Editing a nanobody against chloramphenicol phosphotransferase

The target was chloramphenicol phosphotransferase from an unclassified Zixibacteria bacterium, possibly a single domain of it: MKSGKIIFINGVSSSGKSLLAIELQKRLTEDFFHIQLDDFIEMMPRTDDLEMFMRMVSGMNRSIAVMAEEQNNLIVDHVVIDKTWMDQCLELLGGRYVLFVGLHCPLEELERRERKRDSRRRGFARAQIENIHKGKIYDIELDTHVLGVEQCAEQMLDFYLNSFPTAFEKMRAAAGLTH

The starting nanobody, numbered sequentially along its chain, was: QVQLQESGGGLVQAGGSLRLSCAASGGTSYIQMMAWFRQAPGKAREFAAGISKDGSSTDYEDSVKGRFTISRDNAKNTMYLQMNSLKPEDTAVYYCAAITIMGLVQSSGSDYGIYWGKGTQVTVSS

Modelled complex:
Amino acid sequence: MKSGKIIFINGVSSSGKSLLAIELQKRLTEDFFHIQLDDFIEMMPRTDDLEMFMRMVSGMNRSIAVMAEEQNNLIVDHVVIDKTWMDQCLELLGGRYVLFVGLHCPLEELERRERKRDSRRRGFARAQIENIHKGKIYDIELDTHVLGVEQCAEQMLDFYLNSFPTAFEKMRAAAGLTH
Amino acid sequence: QVQLQESGGGLVQAGGSLRLSCAASGGTSYIQMMAWFRQAPGKAREFAAGISKDGSSTDYEDSVKGRFTISRDNAKNTMYLQMNSLKPEDTAVYYCAAITIMGLVQSSGSDYGIYWGKGTQVTVSS
Repeated sequence: MKSGKIIFINGVSSSGKSLLAIELQKRLTEDFFHIQLDDFIEMMPRTDDLEMFMRMVSGMNRSIAVMAEEQNNLIVDHVVIDKTWMDQCLELLGGRYVLFVGLHCPLEELERRERKRDSRRRGFARAQIENIHKGKIYDIELDTHVLGVEQCAEQMLDFYLNSFPTAFEKMRAAAGLTH
Repeated sequence: QVQLQESGGGLVQAGGSLRLSCAASGGTSYIQMMAWFRQAPGKAREFAAGISKDGSSTDYEDSVKGRFTISRDNAKNTMYLQMNSLKPEDTAVYYCAAITIMGLVQSSGSDYGIYWGKGTQVTVSS
């Protein structure tokens, strides 16, 4: 049985990933589920249990693999800032169709969006940016502030229809997972 | 869970200096950044300074830039704010905040994963 295709969007929380995922869903002729970190966070009980949070993210990453094994096509909307999360995804999703997309936004614009939402969260985007793209190889890198969501979705669709993703296998090779 | 204890506040003459400390305990390995906020009487709580987990990245509100220095000692899980050239407008309750990986990755205005101290009063007399 053929595994579902995965379009994996990685970017900071305020970079427009969710809007981009929705726009891409409209343009794809195949049906894609939208799996997002925010939905898993909202399922959590109200708690300050940080170990439960880490187990939840691990469960999300495993769920991506399970959903794809059931022949579901997925758009994954994630904030992969922890190395153990990236390592887990590389292990679980290796050998599958994974289009890995880096979603960028200028720091100044991210900080503007932060202050507009909640001034108590100043500095969060800066802290995320330091690690979120570090060490990652993408098939596509996009910026929703520069291009807008619709043009980003068009470029993702063009790659999906016309190219084969290699980023995950390159990262697996660099980490020694394919040897 | 993260617990925060501020110290070092007090009364000082304009032009003087104070050093604030914030000791963190519980779940400290999950802390991704720490920050100082301040709240002057009748005003909203505002960001003053922030520092990343490894101390390599700092951020300052414009009104304190050049006068305040944020630092941390990871062996002691303690953050510091050195406040020099203090002005009467720096009078506020200063709050320590610790932002864990849970708080950092959320896109909503949720309080999850953000921890606050009880605050320490700084009063700068003219």

Every structure and binding effect described here was predicted by computer, not measured.

The first mutant combined M33W in CDR1 with S52T in CDR2 and, all told, was predicted to bind more strongly than the starting nanobody. Met33 had rested against the target's Gly123 and Phe124. Trp33 kept Gly123, reached Arg126 and Ala127, and hydrogen-bonded to the backbone of Arg122, as its broad ring and ring NH allow. Ser52 had only grazed the target's Glu130, whereas Thr52 hydrogen-bonded to it. Either edit could have helped, and this mutant became the baseline, the design on which further edits were made.

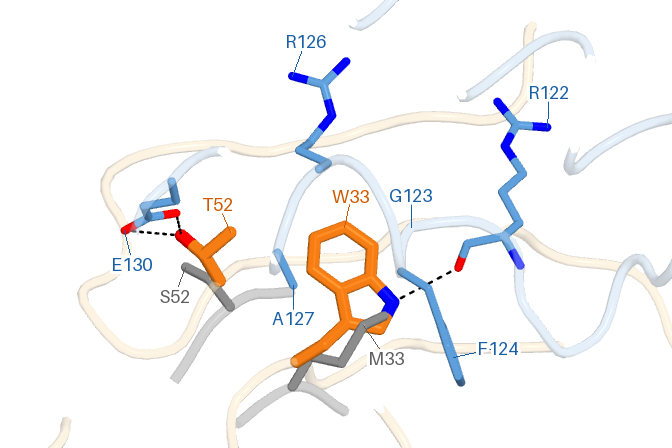
M33W and S52T near target residues Arg122, Phe124, Arg126 and Glu130, with old side chains gray, new ones orange and the target's residues blue. These views use one predicted model apiece and draw its polar contacts as dashes; some don't hold up in repeat predictions, and the text doesn't count them.

Given D59E in CDR2 and T100K in CDR3, the next mutant was expected to fall short of the baseline. Glu59 preserved the salt bridge from Asp59 to the target's Arg122, but lost contact with Arg126 and lay near the like charge of Glu114 as well as Glu111. Lys100 gave up threonine's contact with the target's Leu50 and found no steady partner. Either change could have been costly, and neither was kept.

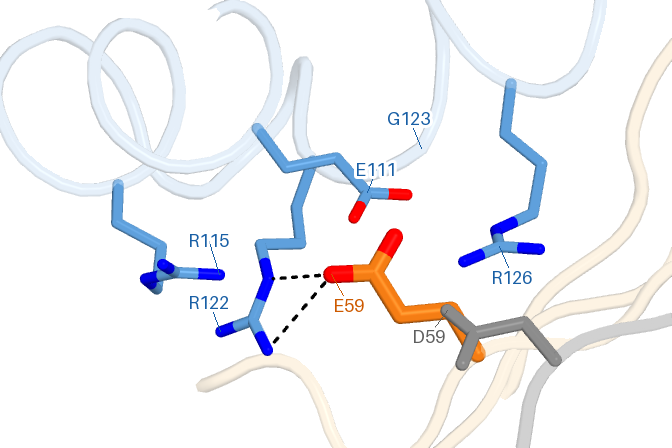
D59E beside target residues Glu111, Arg122 and Arg126.

S57D in CDR2 and L104G in CDR3 were together predicted to weaken binding. Asp57 turned a hydrogen bond with the target's Arg126 into a salt bridge. Gly104 made backbone hydrogen bonds, but had no side chain to replace leucine's against the target's Ile81, Phe124, Ala127 and Gln128. The lost nonpolar contact probably outweighed the new charge pair, and the baseline stood.

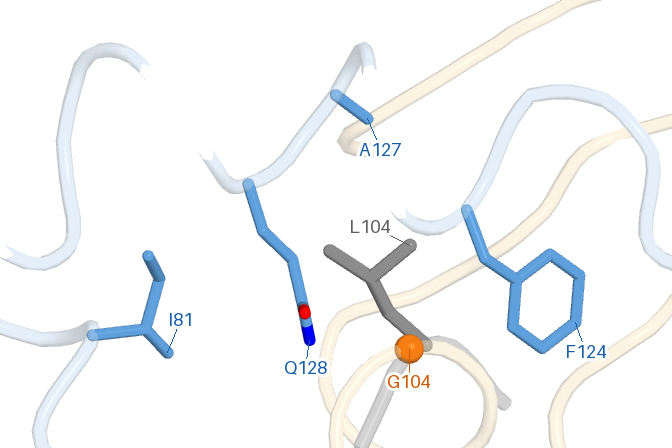
L104G among target residues Ile81, Phe124, Ala127 and Gln128.

When S107P was introduced into CDR3, predicted binding improved. Ser107 had hydrogen-bonded to the target's Asp38, while Pro107 only brushed Ile41 and Arg121, so its own contacts did not explain the gain. Proline restricts the backbone and may have favored a useful loop shape, since the binder's Gly103 and Leu104 gained backbone hydrogen bonds to the target's Arg121. This mutant became the baseline.

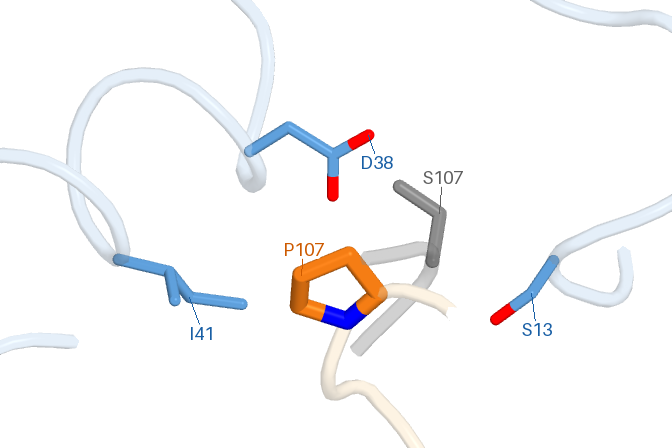
S107P near target residues Ser13, Asp38 and Ile41.

Compared with that baseline, the binder carrying S108N and Y112F in CDR3 showed essentially no change in predicted affinity. Asn108 leaned on the target's Arg117, whose backbone Ser108 had hydrogen-bonded. Phe112 lay against the target's Arg46 and Thr47 just as tyrosine had, suggesting that the hydroxyl added little. The edits were set aside.

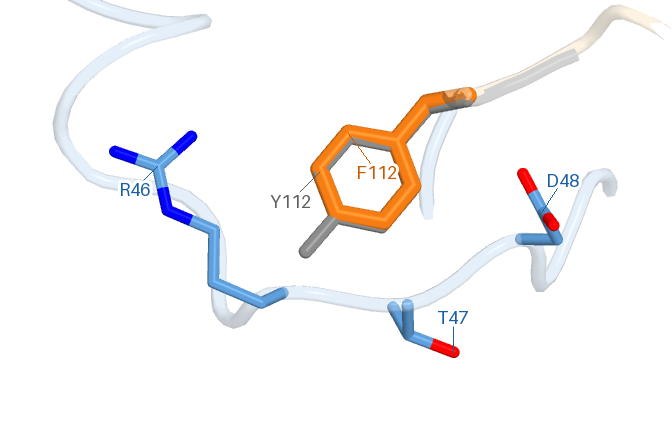
Y112F beside target residues Arg46, Thr47 and Asp48.

Overall, the mutant with D59W in CDR2 and Y115R in CDR3 was predicted to bind far more weakly. Trp59 still touched the target's Arg126 but could not form the salt bridge to Arg122, and the binder's Trp33 lost its hydrogen bond to that residue too. Arg115 formed a salt bridge with the target's Asp48, where tyrosine had simply rested. This apparently did not make up for the disruption around Arg122, and both edits were dropped.

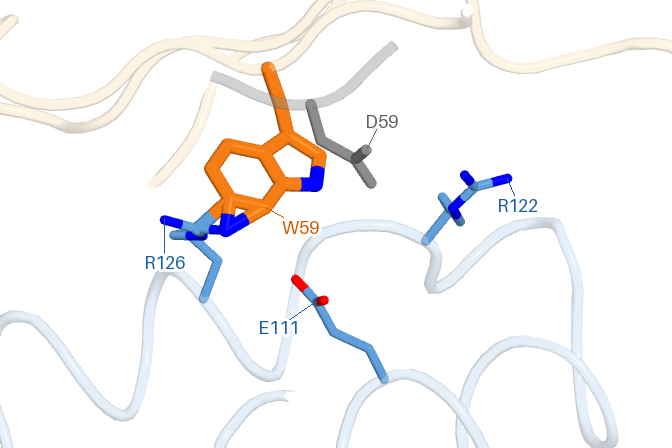
D59W near target residues Glu111, Arg122 and Arg126.

With T52V in CDR2 and L104A in CDR3, the mutant was expected to trail the baseline. Thr52 had only light contacts in this baseline, and Val52, which lacks the hydroxyl, settled against the target's Arg126. Ala104 retained a backbone hydrogen bond to the target's Gln128 but lost leucine's contacts with Ile81, Phe124 and Ala127. As with glycine, a short side chain seemed to leave this nonpolar patch uncovered, though neither was tested alone. The baseline was retained.

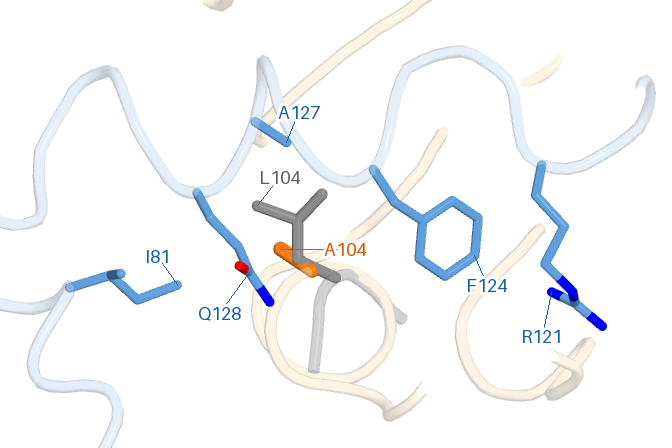
L104A among target residues Ile81, Phe124, Ala127 and Gln128.

D59V in CDR2 and T100Y in CDR3 were predicted to weaken binding greatly. Tyr100 met the target's Leu50, as threonine had. Val59 touched the target's Arg126 but offered Arg122 no charge, and the binder's Trp33 again lost its bond to the Arg122 backbone. The missing salt bridge was the more visible cause, although the bulk of tyrosine may have contributed. Neither edit was carried forward.

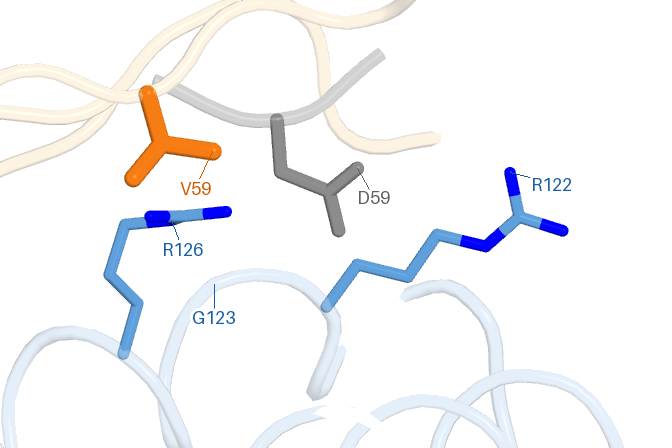
D59V beside target residues Arg122, Gly123 and Arg126.

When D59Y in CDR2 and G113R in CDR3 were introduced, predicted binding declined sharply. Tyr59 lay against the target's Arg122 and Arg126 without the salt bridge. Arg113 lost glycine's backbone hydrogen bond to the target's Asp48 and only skimmed that residue. Every uncharged replacement for Asp59 had accompanied a large loss, which implicated the charge even though each came with another edit. The baseline stayed.

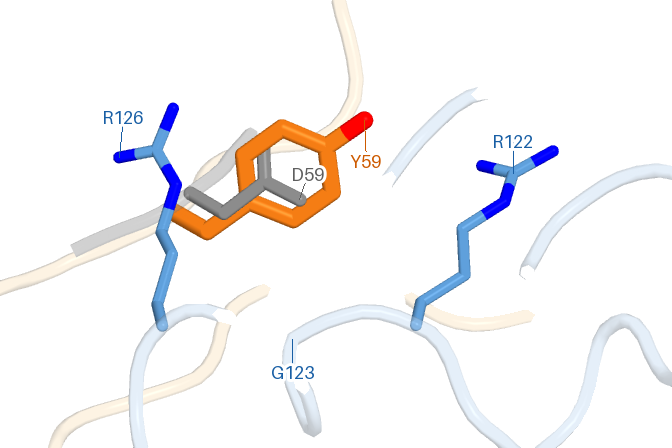
D59Y beside target residues Arg122, Gly123 and Arg126.

Relative to the baseline, the binder carrying I99V and V105L in CDR3 showed a gain in predicted affinity. Val99 maintained isoleucine's contact with the target's Phe124. Leu105 held on to the target's Phe53 and Val79 while trading Leu37 and Ile41 for Ile81 and Trp85. The longer side chain may have fitted this hydrophobic pocket better, but the edits were not separated. Both entered the new baseline.

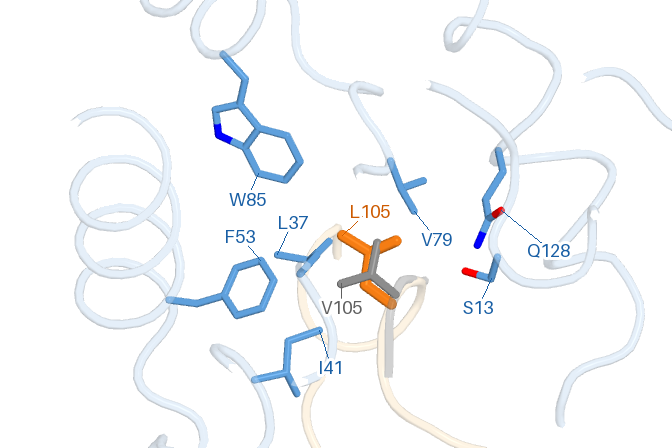
V105L among target residues Leu37, Ile41, Phe53, Val79 and Trp85.

On balance, the mutant with S110D and Y112F in CDR3 was predicted to bind about as well as the baseline. Ser110 had hardly engaged the target, whereas Asp110 formed a salt bridge with Arg46 and a backbone hydrogen bond with Arg121. Phe112 preserved tyrosine's contacts and added the target's Asp48. The binder's Gly103 and Gly109 lost backbone bonds, perhaps cancelling these gains, and the edits were not adopted.

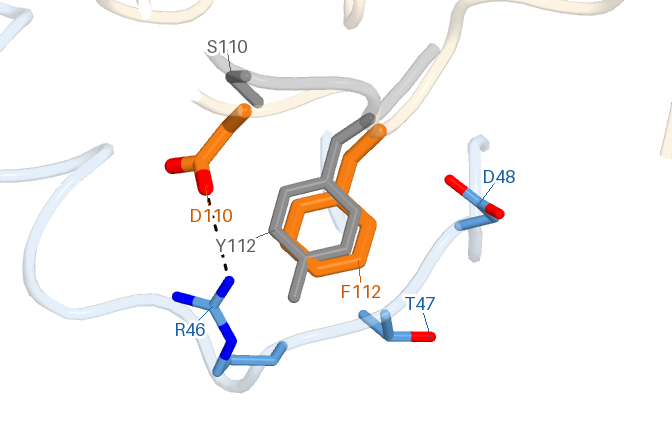
S110D and Y112F near target residues Arg46, Thr47 and Asp48.

Given W33L alone in CDR1, the mutant was expected to bind less well than the baseline. Leu33 reached only the target's Gly123 and Phe124, losing Arg126, Ala127 and the hydrogen bond to the Arg122 backbone. This single edit suggested that the site rewarded tryptophan's breadth and hydrogen-bond donor beyond mere hydrophobicity. Trp33 was kept.

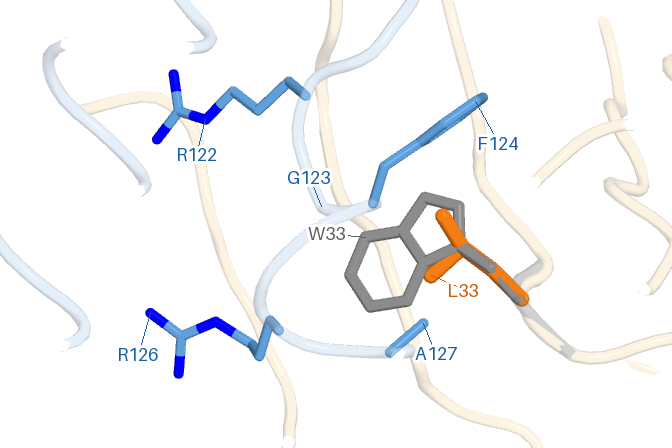
W33L against target residues Arg122, Gly123, Phe124, Arg126 and Ala127.

I101L in the binder's CDR3 was predicted to leave binding much as it was. Leucine kept isoleucine's contacts with the target's Ile81, Asp82 and Trp85, and exchanged Phe53 for Met54. The surface seemed to accept either branching pattern, and Ile101 remained.

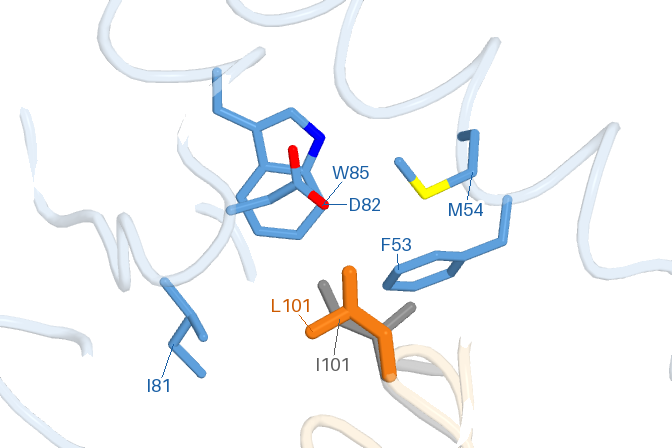
I101L among target residues Phe53, Met54, Ile81, Asp82 and Trp85.

When S108N and G109N were introduced into CDR3, predicted binding held steady. Ser108 had been marginal to the interface, and Gly109 had made a backbone hydrogen bond to the target's Asp118. Both asparagines merely grazed the target's Arg121, so this stretch appeared to contribute little. The baseline was unchanged.

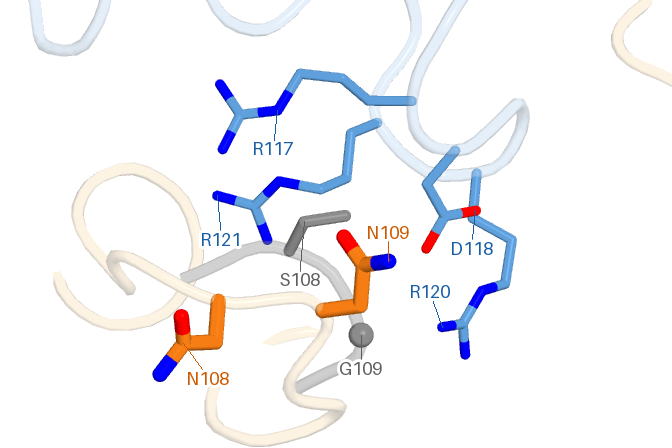
S108N and G109N near target residues Arg117, Asp118, Arg120 and Arg121.

Against the baseline, the binder carrying L105R in CDR3 showed a large loss of predicted affinity. Arg105 touched the target's Ile41, Phe53 and Val79 but lost Ile81 and Trp85, and formed no salt bridge. Placing an unpaired charge among hydrophobic side chains costs favorable contact with water, which probably explained the loss. Leu105 stayed.

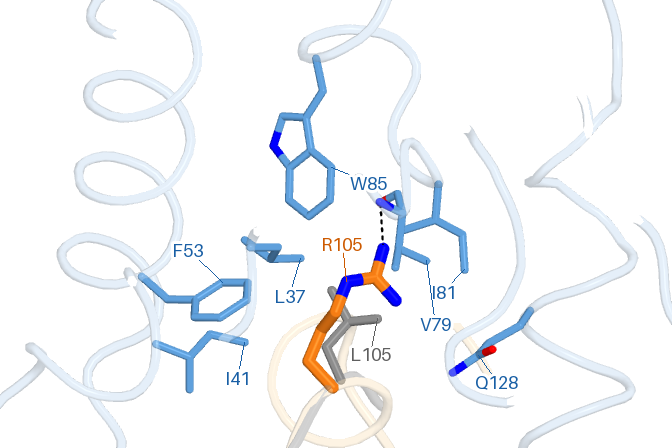
L105R among target residues Ile41, Phe53, Val79, Ile81 and Trp85.

Taken as a whole, the mutant with S56R in CDR2 and L104W in CDR3 was predicted to bind much more weakly. Arg56 lost serine's hydrogen bond to the target's Glu130 and made no lasting contact despite its opposite charge. The binder's Thr52 and Asp54 also lost their bonds to Glu130. Trp104 kept leucine's contacts and added the target's Ile81, so the clearer damage lay in CDR2, though crowding by the ring remained possible. Both edits were discarded.

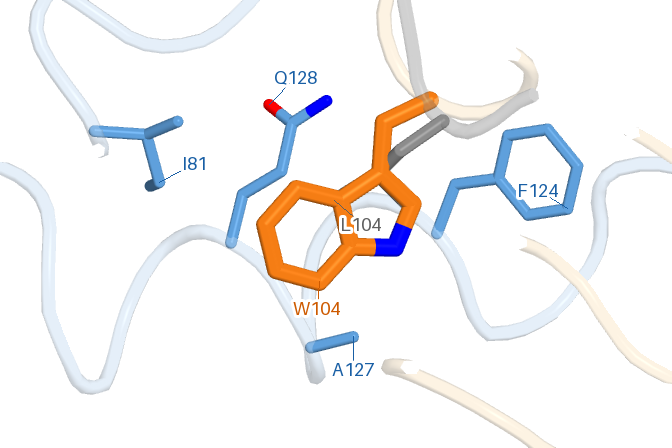
L104W among target residues Ile81, Phe124, Ala127 and Gln128.

With V99L and T100V in CDR3, the mutant was expected to fall far below the baseline. Leu99 still met the target's Phe124 and Val100 still met Leu50, so these contacts did not explain the drop. The binder's Trp33 lost the target's Phe124 and Ala127, which hinted at a shift in neighboring side chains. Neither edit was kept.

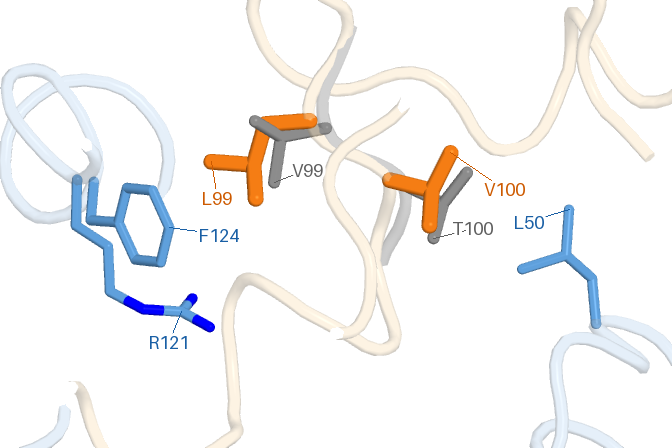
V99L and T100V near target residues Leu50, Arg121 and Phe124.

The best design carried M33W, S52T, I99V, V105L and S107P. It was predicted to bind far better than the starting nanobody, with a confidently modelled interface.

Its sequence was: QVQLQESGGGLVQAGGSLRLSCAASGGTSYIQWMAWFRQAPGKAREFAAGITKDGSSTDYEDSVKGRFTISRDNAKNTMYLQMNSLKPEDTAVYYCAAVTIMGLLQPSGSDYGIYWGKGTQVTVSS

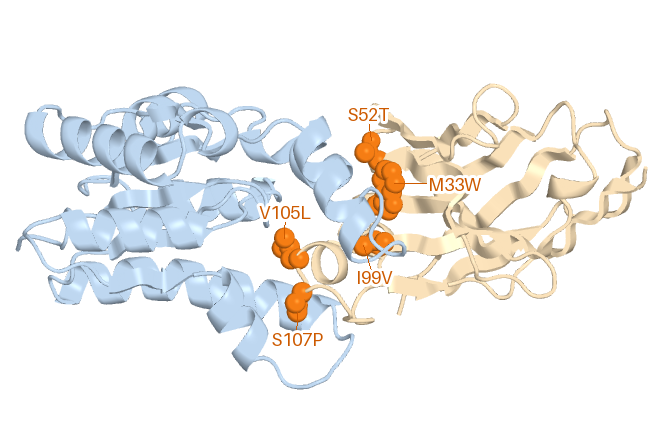
The final complex, with the target pale blue, the binder pale orange and side chains that differ from the start shown as orange spheres.

The predictions favored a binder whose CDR3 covered the target's hydrophobic surface with aliphatic side chains: Leu105 against Phe53, Val79, Ile81 and Trp85, isoleucine or leucine at 101 beside it, and Leu104 and Val99 against Phe124. Proline was favored over serine at binder position 107, possibly for loop shape. Along the target's Arg122 to Glu130, the predictions favored tryptophan at binder position 33, aspartate at 59 to pair with Arg122, and small hydroxyl side chains at 52 and 56 for Glu130.

The clearest things to avoid were arginine at binder position 105 and leucine in place of Trp33. Paired edits also argued, less directly, against removing the charge of Asp59, shrinking Leu104 or replacing Thr100. The edits tried at binder positions 108 to 110 and 112 made little predicted difference, and a new salt bridge did not by itself ensure a predicted gain.